Designing a nanobody against an Akkermansiaceae protein

The target is a Verrucomicrobia/Planctomycetes-restricted protein from Akkermansiaceae, or possibly one domain of it. Its site combines helices with neighbouring loops.

Target: MEFANCFEDGVELACRKDPRFKADAYDFLRKAMDVATERYACSRSNKHLSAEELYIGCCAHALEEYGPLAKLVLQSWGVRSSEDVGCLVYNLIEVGIFGKQKGDSQDEFAGLPSMEKILDEPYCPEEQDGCRAQG

Starting nanobody: EVQLVESGGGLVQAGGSLRLFCAASGFTVSTADIAWLRQAPGKRREWVALIYTDGDTNYADSVKDRFTISRDNAKNTVSLQMNSLKPEDTAIYFCARKRGWLFILWGQGTQVTVSS

In silico complex, binder last:
Amino acid sequence: MEFANCFEDGVELACRKDPRFKADAYDFLRKAMDVATERYACSRSNKHLSAEELYIGCCAHALEEYGPLAKLVLQSWGVRSSEDVGCLVYNLIEVGIFGKQKGDSQDEFAGLPSMEKILDEPYCPEEQDGCRAQG
Amino acid sequence: EVQLVESGGGLVQAGGSLRLFCAASGFTVSTADIAWLRQAPGKRREWVALIYTDGDTNYADSVKDRFTISRDNAKNTVSLQMNSLKPEDTAIYFCARKRGWLFILWGQGTQVTVSS
Repeated sequence: MEFANCFEDGVELACRKDPRFKADAYDFLRKAMDVATERYACSRSNKHLSAEELYIGCCAHALEEYGPLAKLVLQSWGVRSSEDVGCLVYNLIEVGIFGKQKGDSQDEFAGLPSMEKILDEPYCPEEQDGCRAQG
Repeated sequence: EVQLVESGGGLVQAGGSLRLFCAASGFTVSTADIAWLRQAPGKRREWVALIYTDGDTNYADSVKDRFTISRDNAKNTVSLQMNSLKPEDTAIYFCARKRGWLFILWGQGTQVTVSS
């Protein structure tokens, strides 16, 4: 089956086509997207998040769910970078359960802020030593 | 209770026209982004047309100027007018509710066959 009619079947197909990522990564992406939509797009009619909004939302959601373990949890699912988040998104487009807008490209996930820095910085001792407020 | 049901598919000769309908129940179509997608035999599912909540529309290049998506709020339906049909338009056509990146609700599809 090349295309899926529900999220769960689409995730199974995506995992078969790209074994770098576990099903948990896609489940996480869906939840993070819902939370990010409520935070960043609640007041606008077009609920389609930009690549950066989706990516930053993923990082924020991971910190909320897993705290200092967020990086390790995402890595256990194969997710290490903004490019990996882009791969998850475009794998779901390929199996037909995500849809892009005109002008979207996978390249938009390249060059975004480092996932490792975002997930480690709130818990890094040297970042808290004598600093002003940090997230 | 919440569902989309397609209708209007069938067999048509090349050059002909056909109008598909997508009836929504359990929600109001004017509050949702609604898309038509299609899947030809042996091909990947591809989006065809999209109507946003504000009434703006967008079309795949392959159907632009031949297909028109529209919404009838009184009947709670979205339709796809397909003109100048070609054999390569032969596919199962699905309507779907889109929220952001995700298609969150699918119809079962309606077959369109364009004979040469």

Numbering is sequential along each chain, not by an antibody scheme. All structures and outcomes here come from computation, with no affinity measured. Each step modifies the best design so far and is compared with it. Substitutions are in the binder, whose CDR2 and CDR3 loops both meet the target.

1. What do K98L + G100M + L102P do in CDR3? Prediction: The variant comes out far behind, with no reliable pose. Originally, binder K98 and the G100 backbone hydrogen-bond to target H48, while binder L102 rests against target M33, I97 and F98. Leucine cannot make lysine's bond and proline constrains the backbone, so either could contribute.

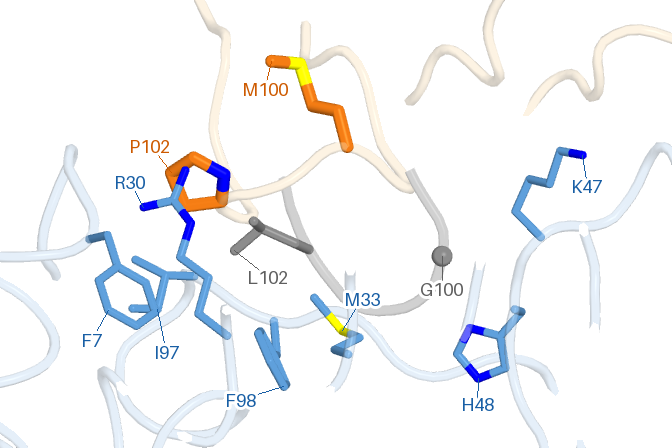
L102P and G100M overlaid on the earlier pose near target M33, H48 and F98, with old side chains gray, new ones orange and target residues blue. Each close-up shows one of several predicted models, with close polar atoms joined by dashes; some don't hold up in repeat predictions, and the text doesn't count them.

2. How does L102E + I104F fare in CDR3? Prediction: It comes out about level and is not kept. Binder E102 gives up leucine's contacts with target M33 and I97, still touches F98 and forms a salt bridge with R30, perhaps an even trade. Neither residue at binder position 104 makes steady contact.

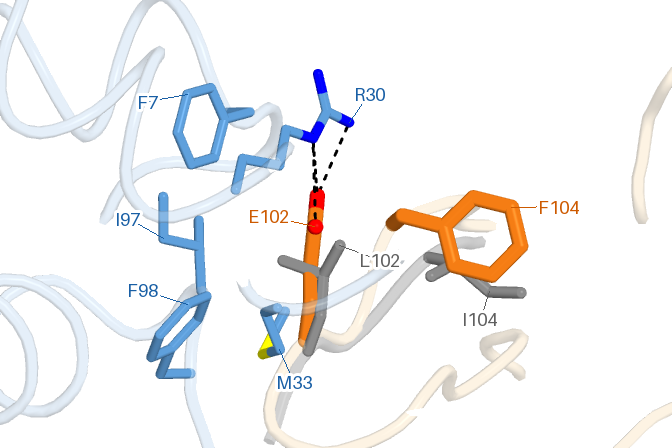
L102E and I104F with target R30, M33 and F98.

3. What about Y52F + L102E, in CDR2 and CDR3? Prediction: This pair comes out ahead and is carried forward. Binder F52 trades a hydrogen bond to target Q101 for contact with N46 and Q101, and binder E102 again pairs with target R30. Binder K98 gains a bond to the target G99 backbone. Step 2 suggests that glutamate alone may not explain the gain.

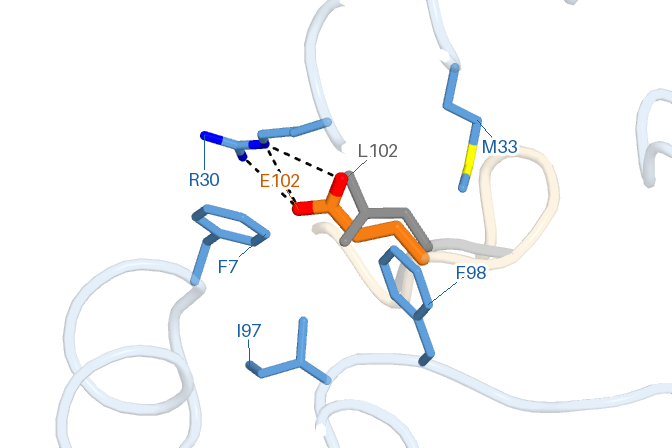
L102E with target R30, M33 and F98.

4. What follows from W101Y + E102I + F103I in CDR3? Prediction: The design falls far behind, and no dependable pose emerges. Binder W101 had filled a largely hydrophobic pocket including target M33, L54, V89, I93 and F98, and binder F103 had lain against target F98 and G99. Smaller replacements may fit poorly, and isoleucine cannot pair with target R30.

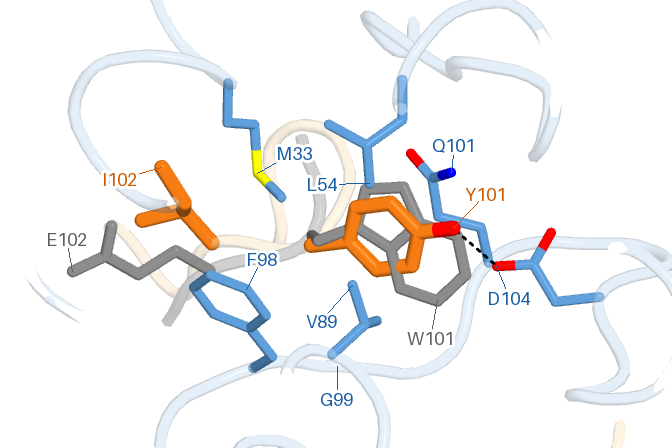
W101Y and E102I with target M33, L54, V89 and F98.

5. And R99L + F103L, also in CDR3? Prediction: They land far behind, without a credible pose. Binder R99 only grazed target D34, whereas binder F103 contacted target F98 and G99 and made a backbone bond with I97. The lost ring is the likelier cause, though it is not isolated.

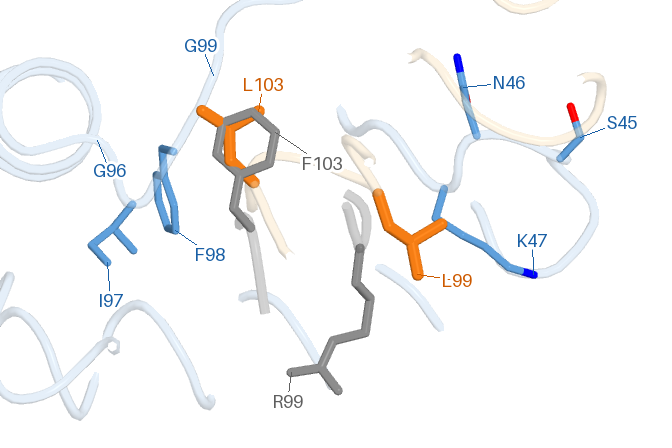
F103L and R99L with target I97, F98 and G99.

6. How do T53S + N58D in CDR2, plus F103Y in CDR3, compare? Prediction: They come out ahead, and all are kept. Binder D58 turns a faint contact with target K102 into a salt bridge, a plausible source of the gain. Binder Y103 preserves phenylalanine's contacts, while S53 loses a marginal touch on target S45.

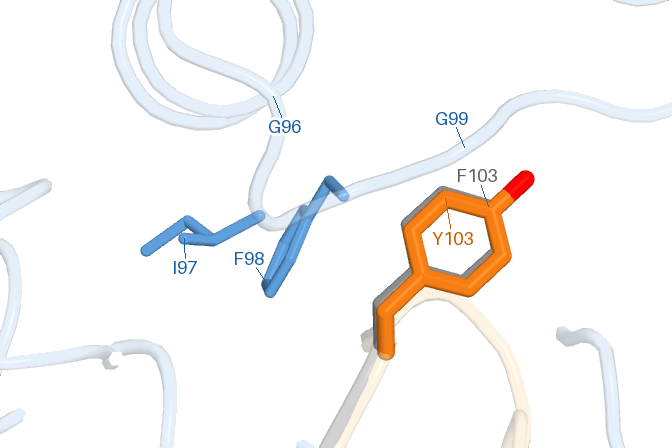
F103Y with target I97, F98 and G99.

7. What happens with F52Y + Y103L, in CDR2 and CDR3? Prediction: The result is far behind. Binder Y52 regains its bond to target Q101, and binder L103 retains contact with target I97, F98 and G99. These contacts do not explain the drop, although binder D54 and K98 lose bonds to target S45 and G99, respectively.

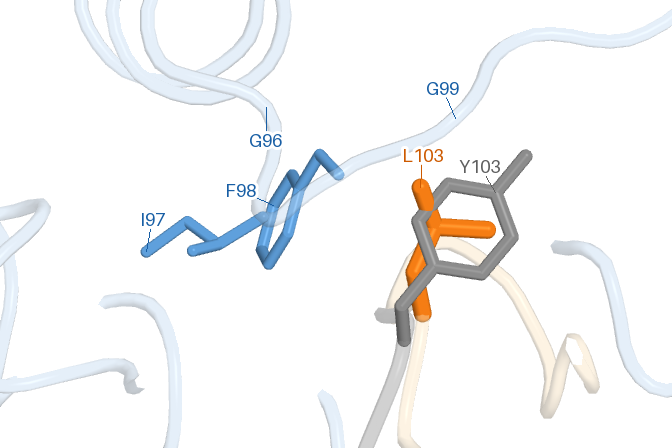
Y103L with target I97, F98 and G99.

8. Where does D58N in CDR2, with G100A + E102T in CDR3, lead? Prediction: It leaves the design far behind. The neutral replacements at 58 and 102 lose the salt bridges to target K102 and R30, which probably hurts. Binder A100 touches target M33 but lacks glycine's backbone bond to H48.

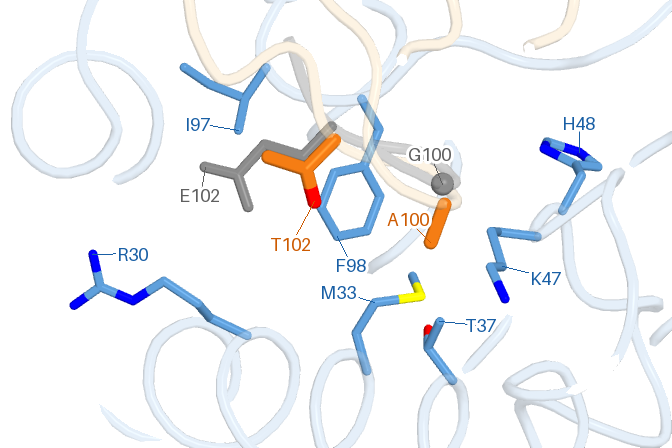
E102T and G100A with target R30, M33 and H48.

9. What of D54R + D58Y in CDR2, with K98E in CDR3? Prediction: This set comes out far behind. Binder R54 bonds to the target S43 backbone instead of S45, and binder Y58 loses the bridge to target K102. Binder E98 merely brushes target Q101, plausibly because it cannot donate lysine's hydrogen bonds to target H48 and G99.

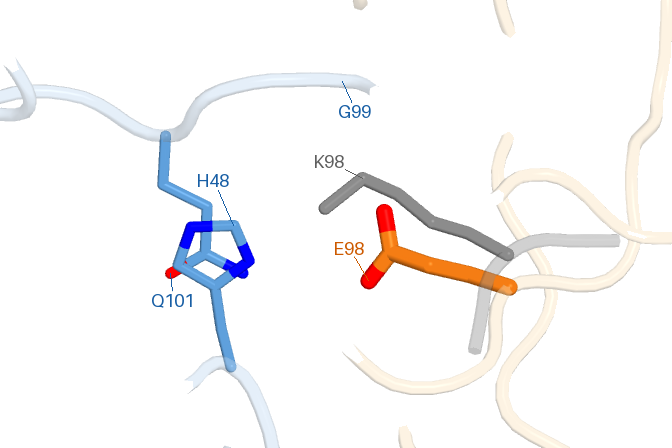
K98E with target H48, G99 and Q101.

10. How does CDR3 take K98Y + W101H + E102F? Prediction: The variant comes out behind, in a shifted pose. Binder H101 bonds to target G99 and Q101 but no longer reaches V89 or I93. Binder F102 exchanges the bridge to target R30 for contact with M33, and binder Y98 bonds to the target K100 backbone instead of H48 and G99. The new contacts apparently fail to compensate.

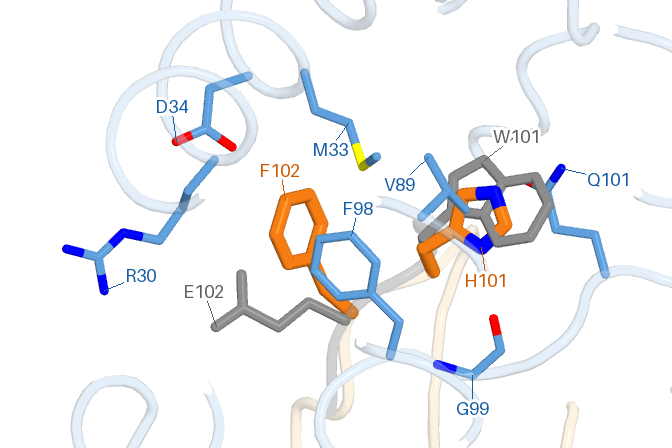
W101H and E102F with target R30, M33, V89 and Q101.

11. What do Y59L in CDR2 and G100Y + W101D in CDR3 bring? Prediction: They put the design far behind. Binder L59 keeps its backbone bond to target K102, while binder Y100 leaves target H48 for D34, T37, E38 and K47. Binder D101 bonds to target H48 but abandons tryptophan's hydrophobic contacts, likely because it is short and charged.

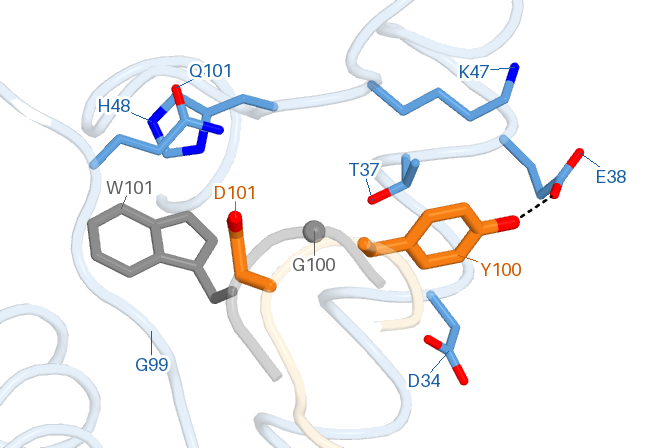
W101D and G100Y with target T37, E38, H48 and G99.

12. How about D54N in CDR2 with G100R + E102D in CDR3? Prediction: The combination finishes far behind, and the pose moves. Binder R100 forms salt bridges with target D104 and E108, but the shorter binder D102 misses target R30, and binder N54 loses target S45. Framework bridges to target E94 and K102 also disappear, suggesting that the new pairing costs more than it adds.

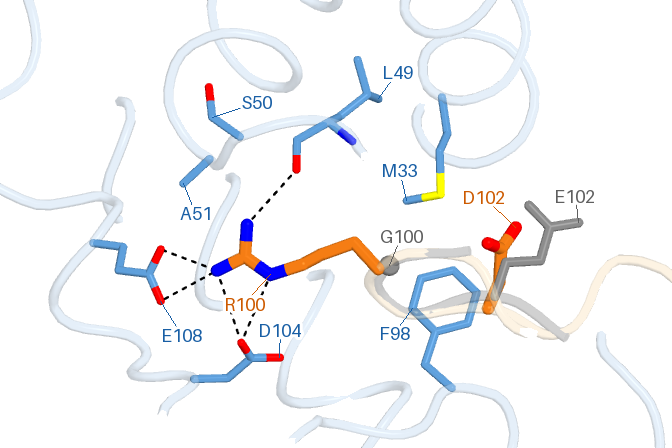
G100R and E102D with target L49, D104 and E108, the old binder overlaid on the new pose.

13. What is the effect of D58F + Y59L in CDR2 and E102A in CDR3? Prediction: The design comes out far behind, its placement uncertain. Removing the acids that paired with target K102 and R30 is a likely reason. Binder position 59 had bonded to target K102 through its backbone, as leucine also does in step 11.

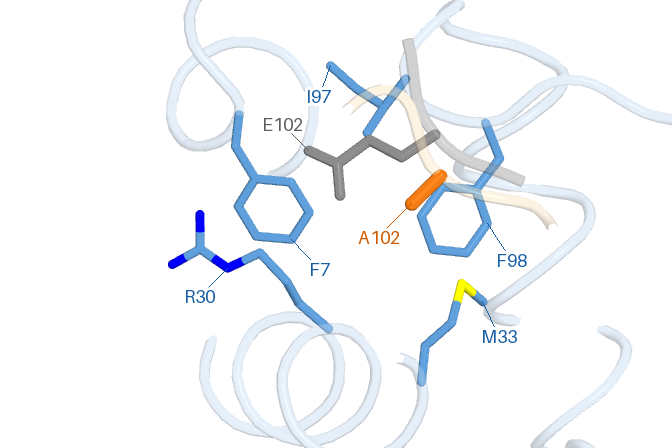
E102A with target R30, M33 and F98.

14. What results from F52M in CDR2 with W101F + Y103L in CDR3? Prediction: Far behind is where they land, with no trustworthy pose. Binder F52 had only grazed target N46 and Q101, so the CDR3 changes are more suspect. Phenylalanine lacks tryptophan's bulk and the ring NH that can bond to the target L49 backbone, and leucine removes the ring beside target F98.

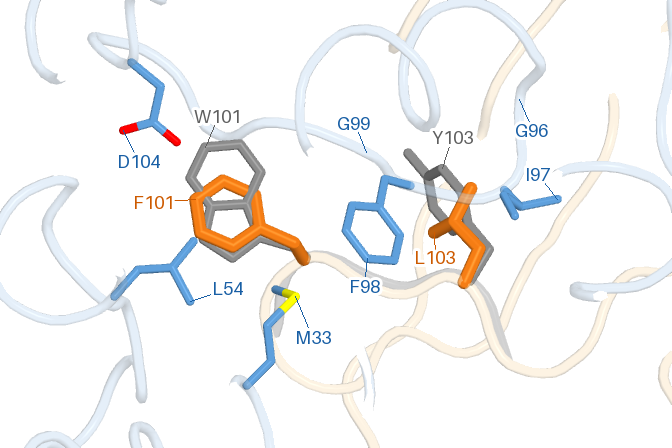
W101F and Y103L with target M33, L54 and F98.

15. How do F52S + D54S in CDR2 and G100Q in CDR3 fare? Prediction: They come out ahead and are kept. Binder Q100 contacts target M33, H48 and L49, and hydrogen-bonds to T37 and the K47 and L49 backbones. Its flexible, neutral amide may suit this spot, though the serines could also contribute. They make little or no contact, and binder K98 loses its bond to target H48.

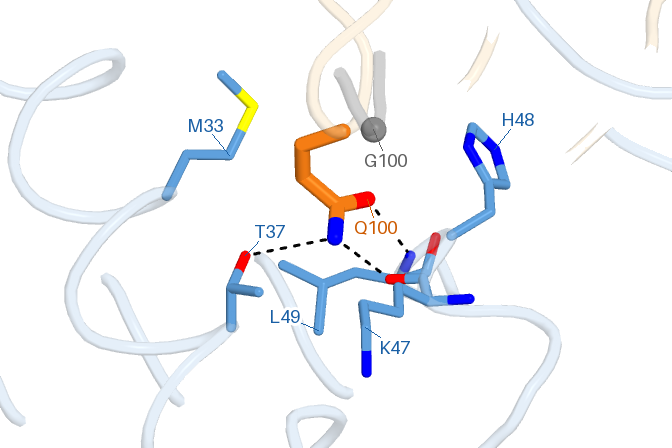
G100Q with target M33, T37, K47, H48 and L49.

The design from step 15 is the overall best, far ahead of the start in the prediction, with a confidently modelled interface. It carries Y52S + T53S + D54S + N58D + G100Q + L102E + F103Y.

Final nanobody: EVQLVESGGGLVQAGGSLRLFCAASGFTVSTADIAWLRQAPGKRREWVALISSSGDTDYADSVKDRFTISRDNAKNTVSLQMNSLKPEDTAIYFCARKRQWEYILWGQGTQVTVSS

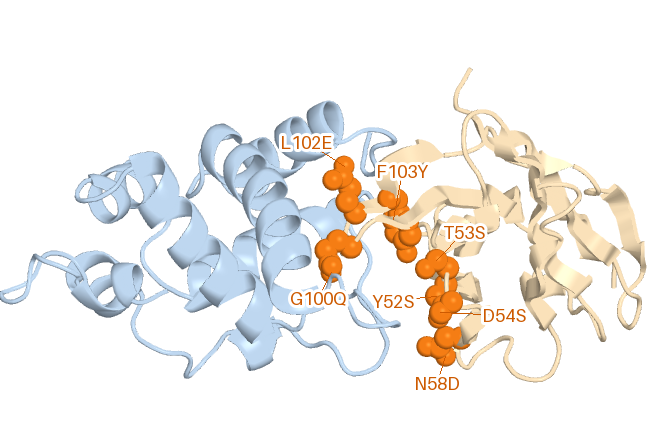
The final complex, with the target pale blue, the binder pale orange and side chains that differ from the start as orange spheres.

What does this target want? The predictions favor a CDR3 with tryptophan at 101 in the hydrophobic pocket, an aromatic ring at 103 against target F98 and G99, and lysine at 98 bonding to the target G99 backbone. Glutamine at 100 supplies hydrogen bonds around target T37, K47 and L49. Acids at binder 58 and 102 complement target K102 and R30, although leucine at 102 also appears tolerated. In the framework, binder R44 and D61 pair with target E94 and K102, and binder R45 bonds to target N5. Small serines are accommodated at binder 52 to 54.

The predictions argue against shrinking binder W101, placing an aliphatic side chain at 103, replacing K98 or removing the acids. Methionine, alanine, tyrosine and arginine at 100 appear only in variants that fall behind. Because substitutions always come in groups, each of these preferences remains an inference.